Student: The target is a scarab beetle acyl-coenzyme A thioesterase 13: MSVFDKVMRFIQKGHGFENIMNNVKLISAEKGRCVAEFKVAEEHRNYMNGLHGGYSATIVDKYTSAALHTIIDEDYQDVTVNLNMSYLKGARLGDDVLIEAKSLKVGKNLAFLEAYLKDKKTNDLLVYGSQILFLVPPNRQKT

The starting minibinder is: MSKPQRELFAAMDELVDEGILPKELADNLKQDFEDAAEAAGDTNKHLQRQIENGYVSLHEILKAYAKAVRENQ

Predicted complex (target, then binder):
């Protein structure tokens, strides 16, 4: 199974609240990195007609985890230590946004991850996010 | 070592001595931070900042965990 297919499977496990990300299309994936894109729609807008900060945070959380899952097996459990967001520039209805997520370092119990949201046309950085995950390796039993 | 790193690592040592935090887990966490710092070197400012934030966040998590353990003893 390709790295792309592995990341697609991870993304598709989402349901409920994560359905707000159904418009995001995975573009590429490789070990430690994935790229996706979405078009800003009405449901992604905040009160000020910009990209909703909560939606951006949800994107960063999901896609940094997706980048991590190009490295670790899906039977790891993880818990967020922190999720940090820098909101640098807004986006408007109809804008195309690129998501680039990277795994910076993966240890036994900690993963250090980051993501960039950029305007596809201008390459302007809109949002920078980072996440540290605490990892619980699987306690596998023979089958 | 920065002040947040010293405070976190000292807190981990104290919790290991109290039997609240497993020594192996504490050693792994310290090693993971040290490996991340080595990977950042002098050039990856984002990772350097993330590591410093990580010391603070994990310290707060461990304080909450320790409080919960002590209250249920």

Where do they meet?

Tutor: Binder helices 2 and 3 lie across target strands bearing Val81, Asn82, Leu104, Leu110, Phe112, Tyr128, Ile132 and Phe134, beside the Gly107–Asn109 loop. All structures and outcomes here are computed, not measured. The binder ends at residue 73, so every higher number belongs to the target.

Student: The first round is Q50L/E52Q, in helix 3. Gln50 packs against target Phe112, Ser130 and Ile132 and hydrogen-bonds to the backbone of Leu113 and Gln131. Glu52 has no steady contact. What happens?

Tutor: Predicted affinity is far lower. The binder shifts, Leu50 retains only Ser130 and Ile132, and the hydrogen bonds to Asn82 disappear. This round cannot separate the two swaps.

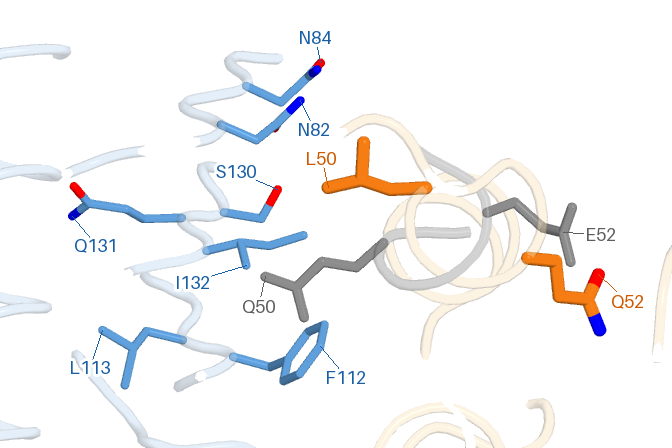
Q50L/E52Q near target Phe112, Ser130 and Ile132, with old side chains gray, new ones orange and target residues blue. Only one of the repeated predictions is pictured each time, with dashes for its possible hydrogen bonds; the description keeps to bonds found in a majority of the models.

Student: And H46R? His46 rests against target Tyr128.

Tutor: The calculation strongly disfavors it. Arg46 still meets Tyr128, but the pose moves, and Leu47 and Gln50 lose Phe112. Perhaps the broad guanidinium group fits only by displacing the helix.

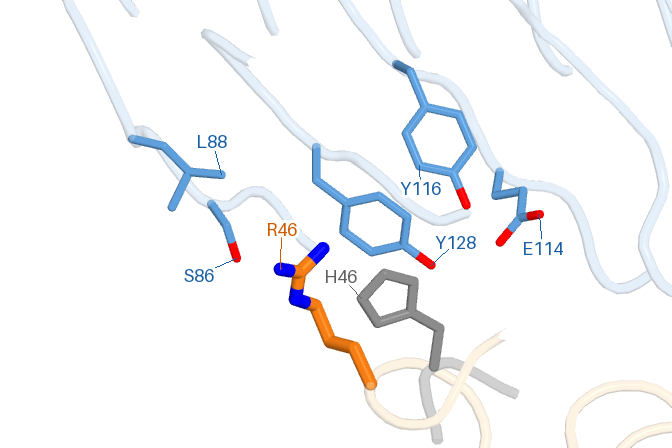
H46R with target Glu114, Tyr116 and Tyr128.

Student: What about F33L in helix 2, where Phe33 covers target Leu110 and Phe112?

Tutor: It ranks far lower. Leucine reaches the same partners, but the binder shifts and Gln50 leaves Phe112. The larger aromatic ring probably fills this patch better.

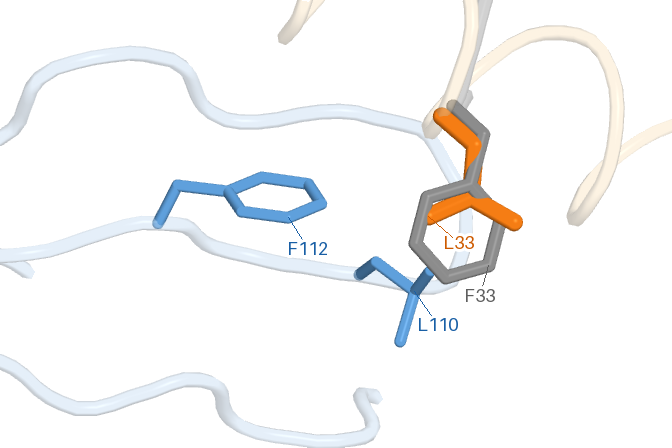
F33L with target Leu110 and Phe112.

Student: Next is D35E/Q50M. Asp35 grazes target Lys105, and Gln50 has its packing and backbone bonds.

Tutor: The pair is predicted to be neutral, so the start remains the incumbent. Glu35 still grazes Lys105, while Met50 keeps the packing without the bonds. Those bonds may be dispensable, though the swaps could offset each other.

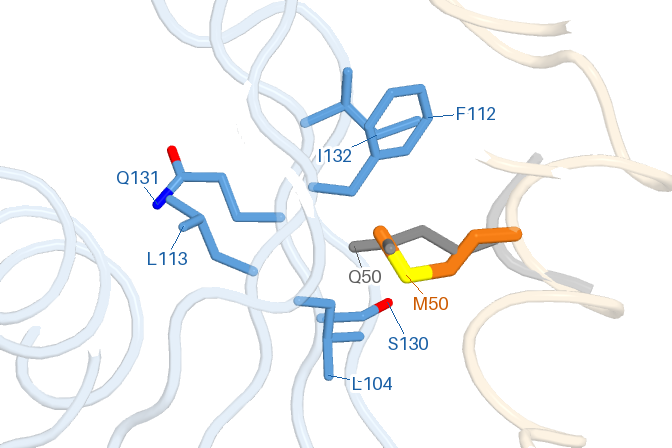
Q50M with target Phe112, Ser130 and Ile132.

Student: How does N28Y fare? Asn28 hydrogen-bonds to target Asn109.

Tutor: It is predicted to impair binding severely, and no reliable pose emerges. A bulky ring may be unable to replace the small amide beside this loop.

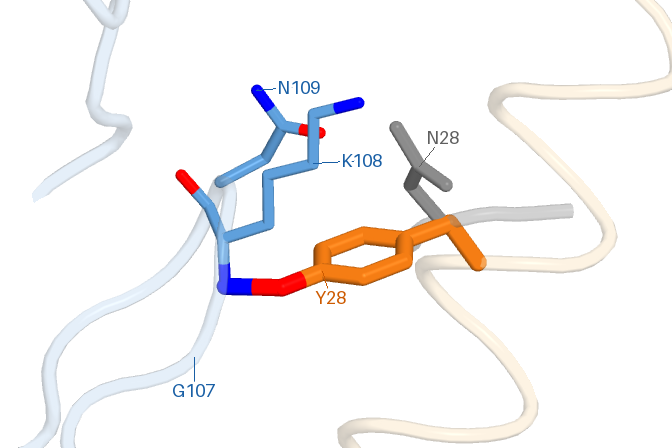
N28Y beside target Gly107, Lys108 and Asn109.

Student: Ile51 leans on target Phe112. What does I51T do?

Tutor: Predicted affinity is much lower. Thr51 has no lasting contact, and Gln50 loses its backbone bonds. Threonine is probably too short and polar to cover the ring.

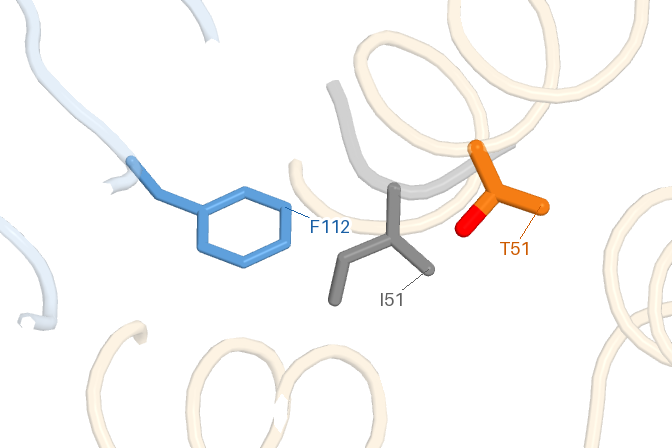
I51T with target Phe112.

Student: What about Q50L alone, replacing the glutamine that packs on Phe112, Ser130 and Ile132 and bonds to the target backbone?

Tutor: It ranks higher and becomes the incumbent. Leu50 contacts all those residues plus Gln131, and Ala36 gains target Lys105. Nonpolar packing seems to outweigh the lost bonds, perhaps because burying an amide costs its bonds to water. This also implicates E52Q in the first round's drop, at least alongside Leu50, though Glu52 has no steady contact to explain it.

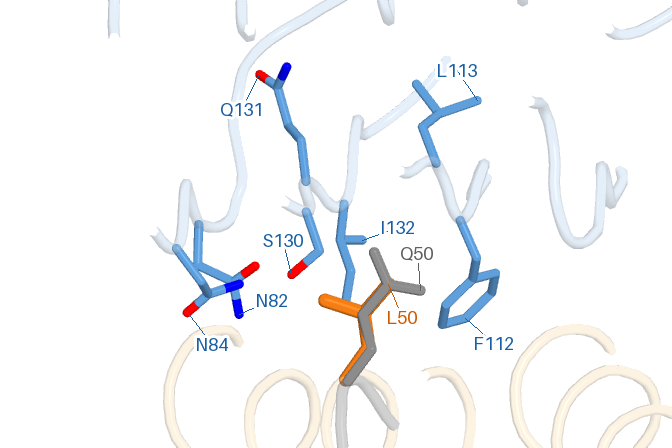
Q50L with target Phe112, Ser130, Gln131 and Ile132.

Student: Then A11Y, in helix 1, where Ala11 makes no regular target contact?

Tutor: The calculation disfavors it. Tyr11 makes none either, while Leu25 loses target Asn109 and Ile51 loses Phe112. Any effect is presumably indirect.

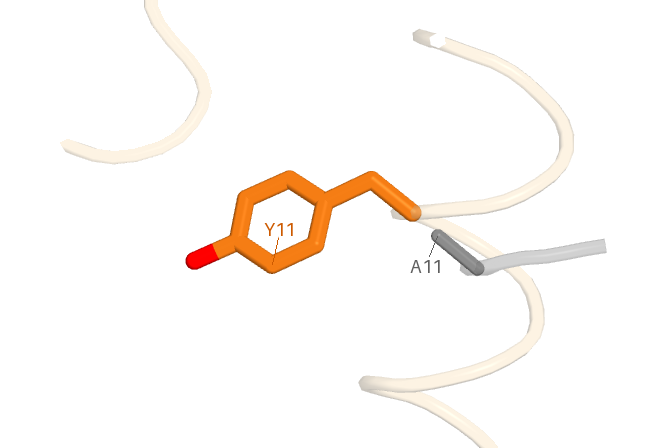
A11Y, with no target residue close enough to draw.

Student: Gly54 just brushes target Asn82 and Ile132. How does G54R do?

Tutor: It ranks much lower, with no trustworthy placement. Helix 3 may pass too close to the sheet here to admit a long, charged side chain.

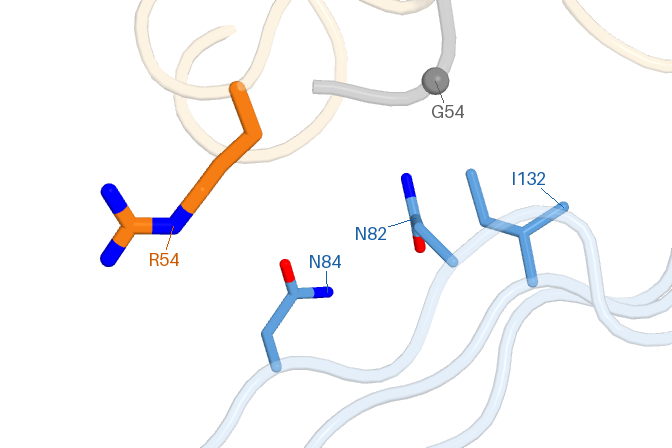
G54R laid onto the earlier design's pose, with target Asn82, Asn84 and Ile132.

Student: And F33Q, replacing the ring over Leu110 and Phe112?

Tutor: That is predicted to be highly deleterious, and the model finds no convincing pose. Together with the leucine result, it suggests this patch needs both bulk and nonpolar character.

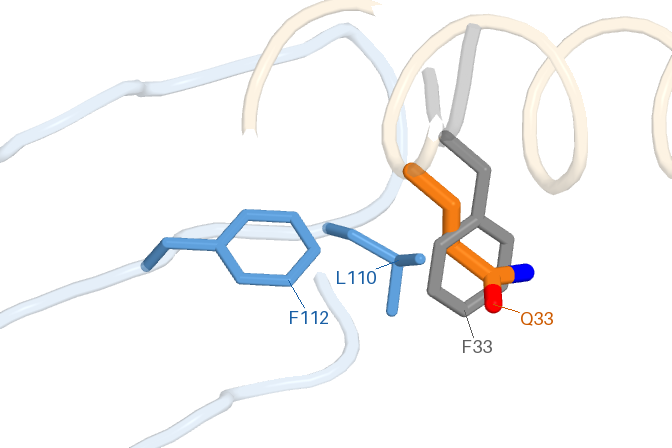
F33Q with target Leu110 and Phe112.

Student: What of M1P? Met1 sits in a loop without a steady target partner.

Tutor: Predicted affinity is far lower. Pro1 has no partner either, yet contacts with target Val81 and Lys105 and a bond to Asn82 vanish elsewhere. Nothing local explains this.

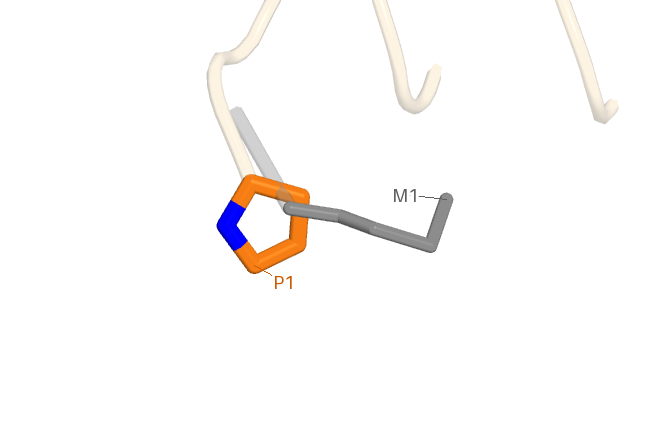
M1P, with no target residue near enough to show.

Student: Now L50H. Leu50 lies against target Phe112, Ser130, Gln131 and Ile132.

Tutor: It is strongly disfavored by the calculation. His50 instead meets Asn84 and Tyr128 and hydrogen-bonds to Ser130, while Leu47 loses Phe112. Glutamine, methionine and leucine can all reach Phe112 and Ile132, so the rigid polar ring probably suits that space poorly.

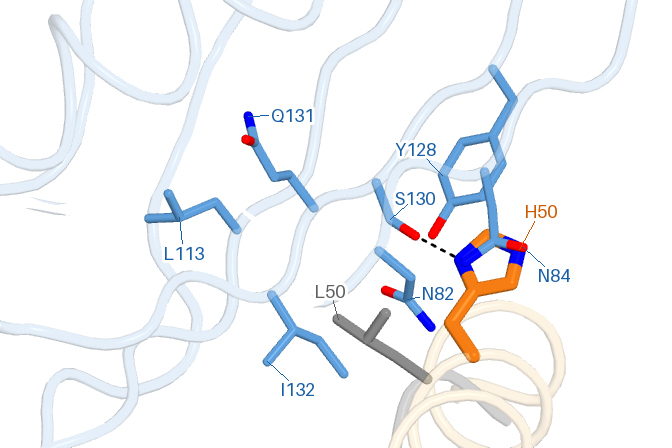
L50H with target Asn84, Tyr128, Ser130 and Ile132.

Student: How about H46K, again replacing the histidine against Tyr128?

Tutor: It is predicted to improve binding and joins Leu50 in the incumbent. Lys46 keeps Tyr128, with no other contact changes to explain the gain. Arginine is also positive, so charge alone is an unlikely reason. Lysine's slimmer chain may fit better, although arginine was tried with Gln50 present.

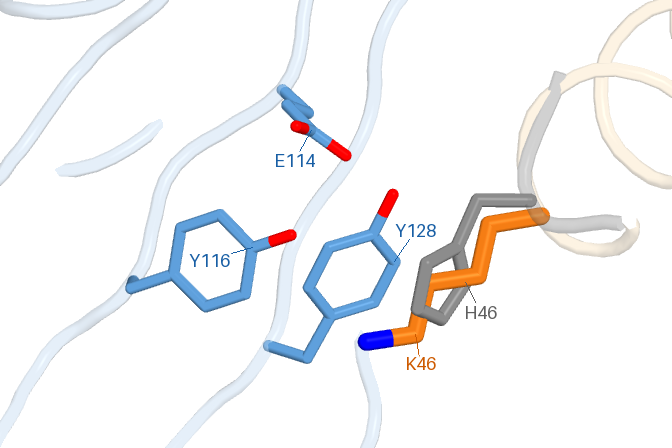
H46K with target Glu114, Tyr116 and Tyr128.

Student: Next, N28L/D32L. Asn28 bonds to target Asn109. Asp32 packs on Gly107 and Leu110 and bonds to the backbone of Lys108, Asn109 and Leu110.

Tutor: The pair ranks far lower and yields no dependable pose. Leucines cannot form those hydrogen bonds, so the loop probably loses its anchor. We cannot apportion the effect between them.

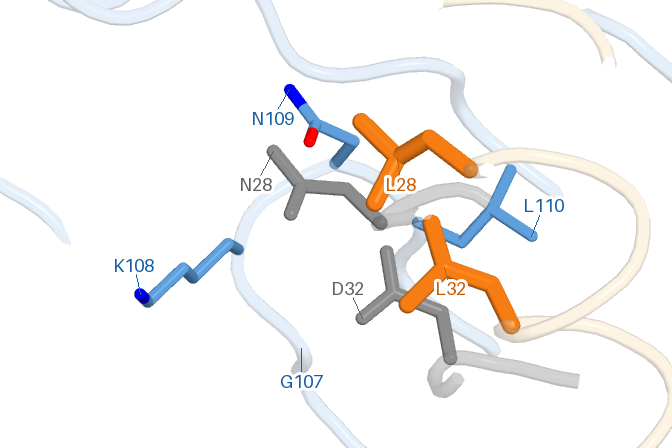
N28L/D32L with target Gly107, Lys108, Asn109 and Leu110.

Student: What does I51F do to the isoleucine's contact with Phe112?

Tutor: It is predicted to impair binding greatly. Phe51 reaches both Phe112 and target Leu104, but Leu47 loses Phe112. The ring may crowd its neighbor, so with threonine also disfavored, this spot seems to need a medium-sized hydrophobic residue.

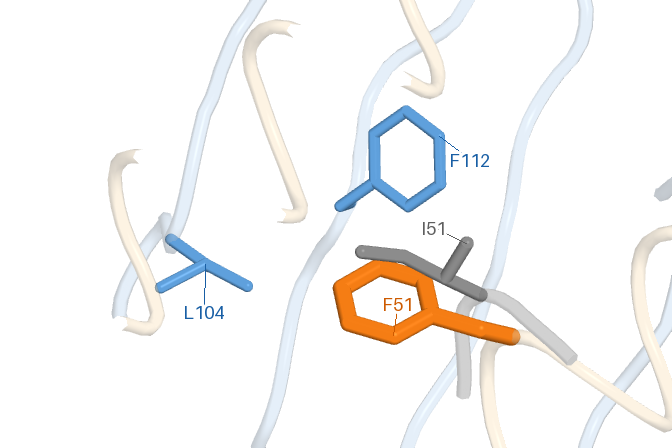
I51F with target Leu104 and Phe112.

Student: And A39V/N53I? Ala39 grazes target Lys105, and Asn53 now only brushes Asn82 and Asn84.

Tutor: Predicted affinity is higher, and both swaps enter the incumbent. Val39 lightly touches Leu104 as well as Lys105, and Ile53 still brushes the same asparagines. Extra nonpolar surface at the rim might help, but the contacts explain little, and neither swap can be credited alone.

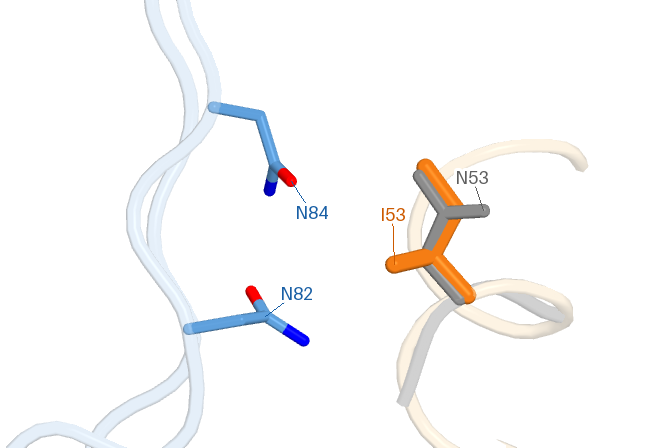
N53I with target Asn82 and Asn84.

Student: What about L25K? Leu25 sits against target Asn109 and Phe134.

Tutor: It ranks lower. Lys25 scarcely reaches either, and Asn28 loses its bond to Asn109. A charged side chain is likely a poorer cover for Phe134.

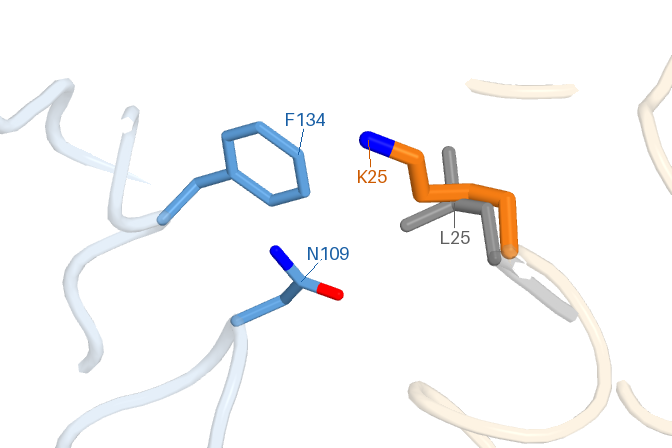
L25K with target Asn109 and Phe134.

Student: Which design is best overall?

Tutor: The one carrying A39V/H46K/Q50L/N53I, which ranks far higher than the start and has a confidently predicted interface: MSKPQRELFAAMDELVDEGILPKELADNLKQDFEDAAEVAGDTNKKLQRLIEIGYVSLHEILKAYAKAVRENQ

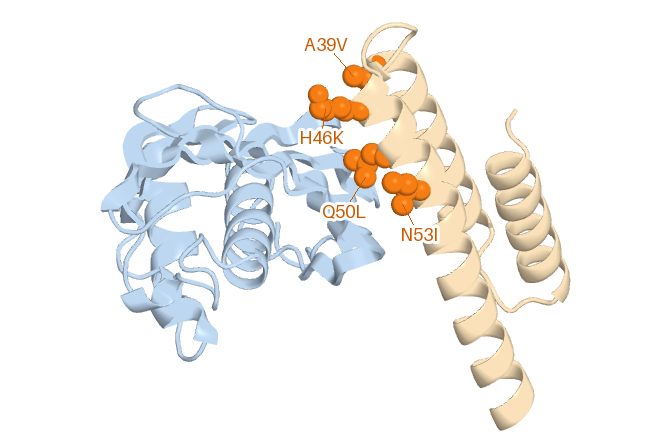
The final complex, with the target pale blue, the binder pale orange and side chains that differ from the start as orange spheres.

Student: So what does this target want from a binder?

Tutor: The predictions favor a hydrophobic core over target Leu110, Phe112 and Ile132: aromatic Phe33, with medium-sized Leu50 and Ile51. Leu25 covers Phe134, supported by Leu29, which like Leu47 was never varied. At the target loop they favor retaining the hydrogen bonds of Asn28 and Asp32. At the rim they prefer Lys46 against Tyr128, and Val39 with Ile53 as a pair.

They disfavor smaller or polar residues at 33, threonine or phenylalanine at 51, histidine at 50, lysine at 25, tyrosine at 28 and arginine at 46 or 54. Even positions without steady target contacts, such as 1, 11 and 52, are not safe to change freely in these predictions.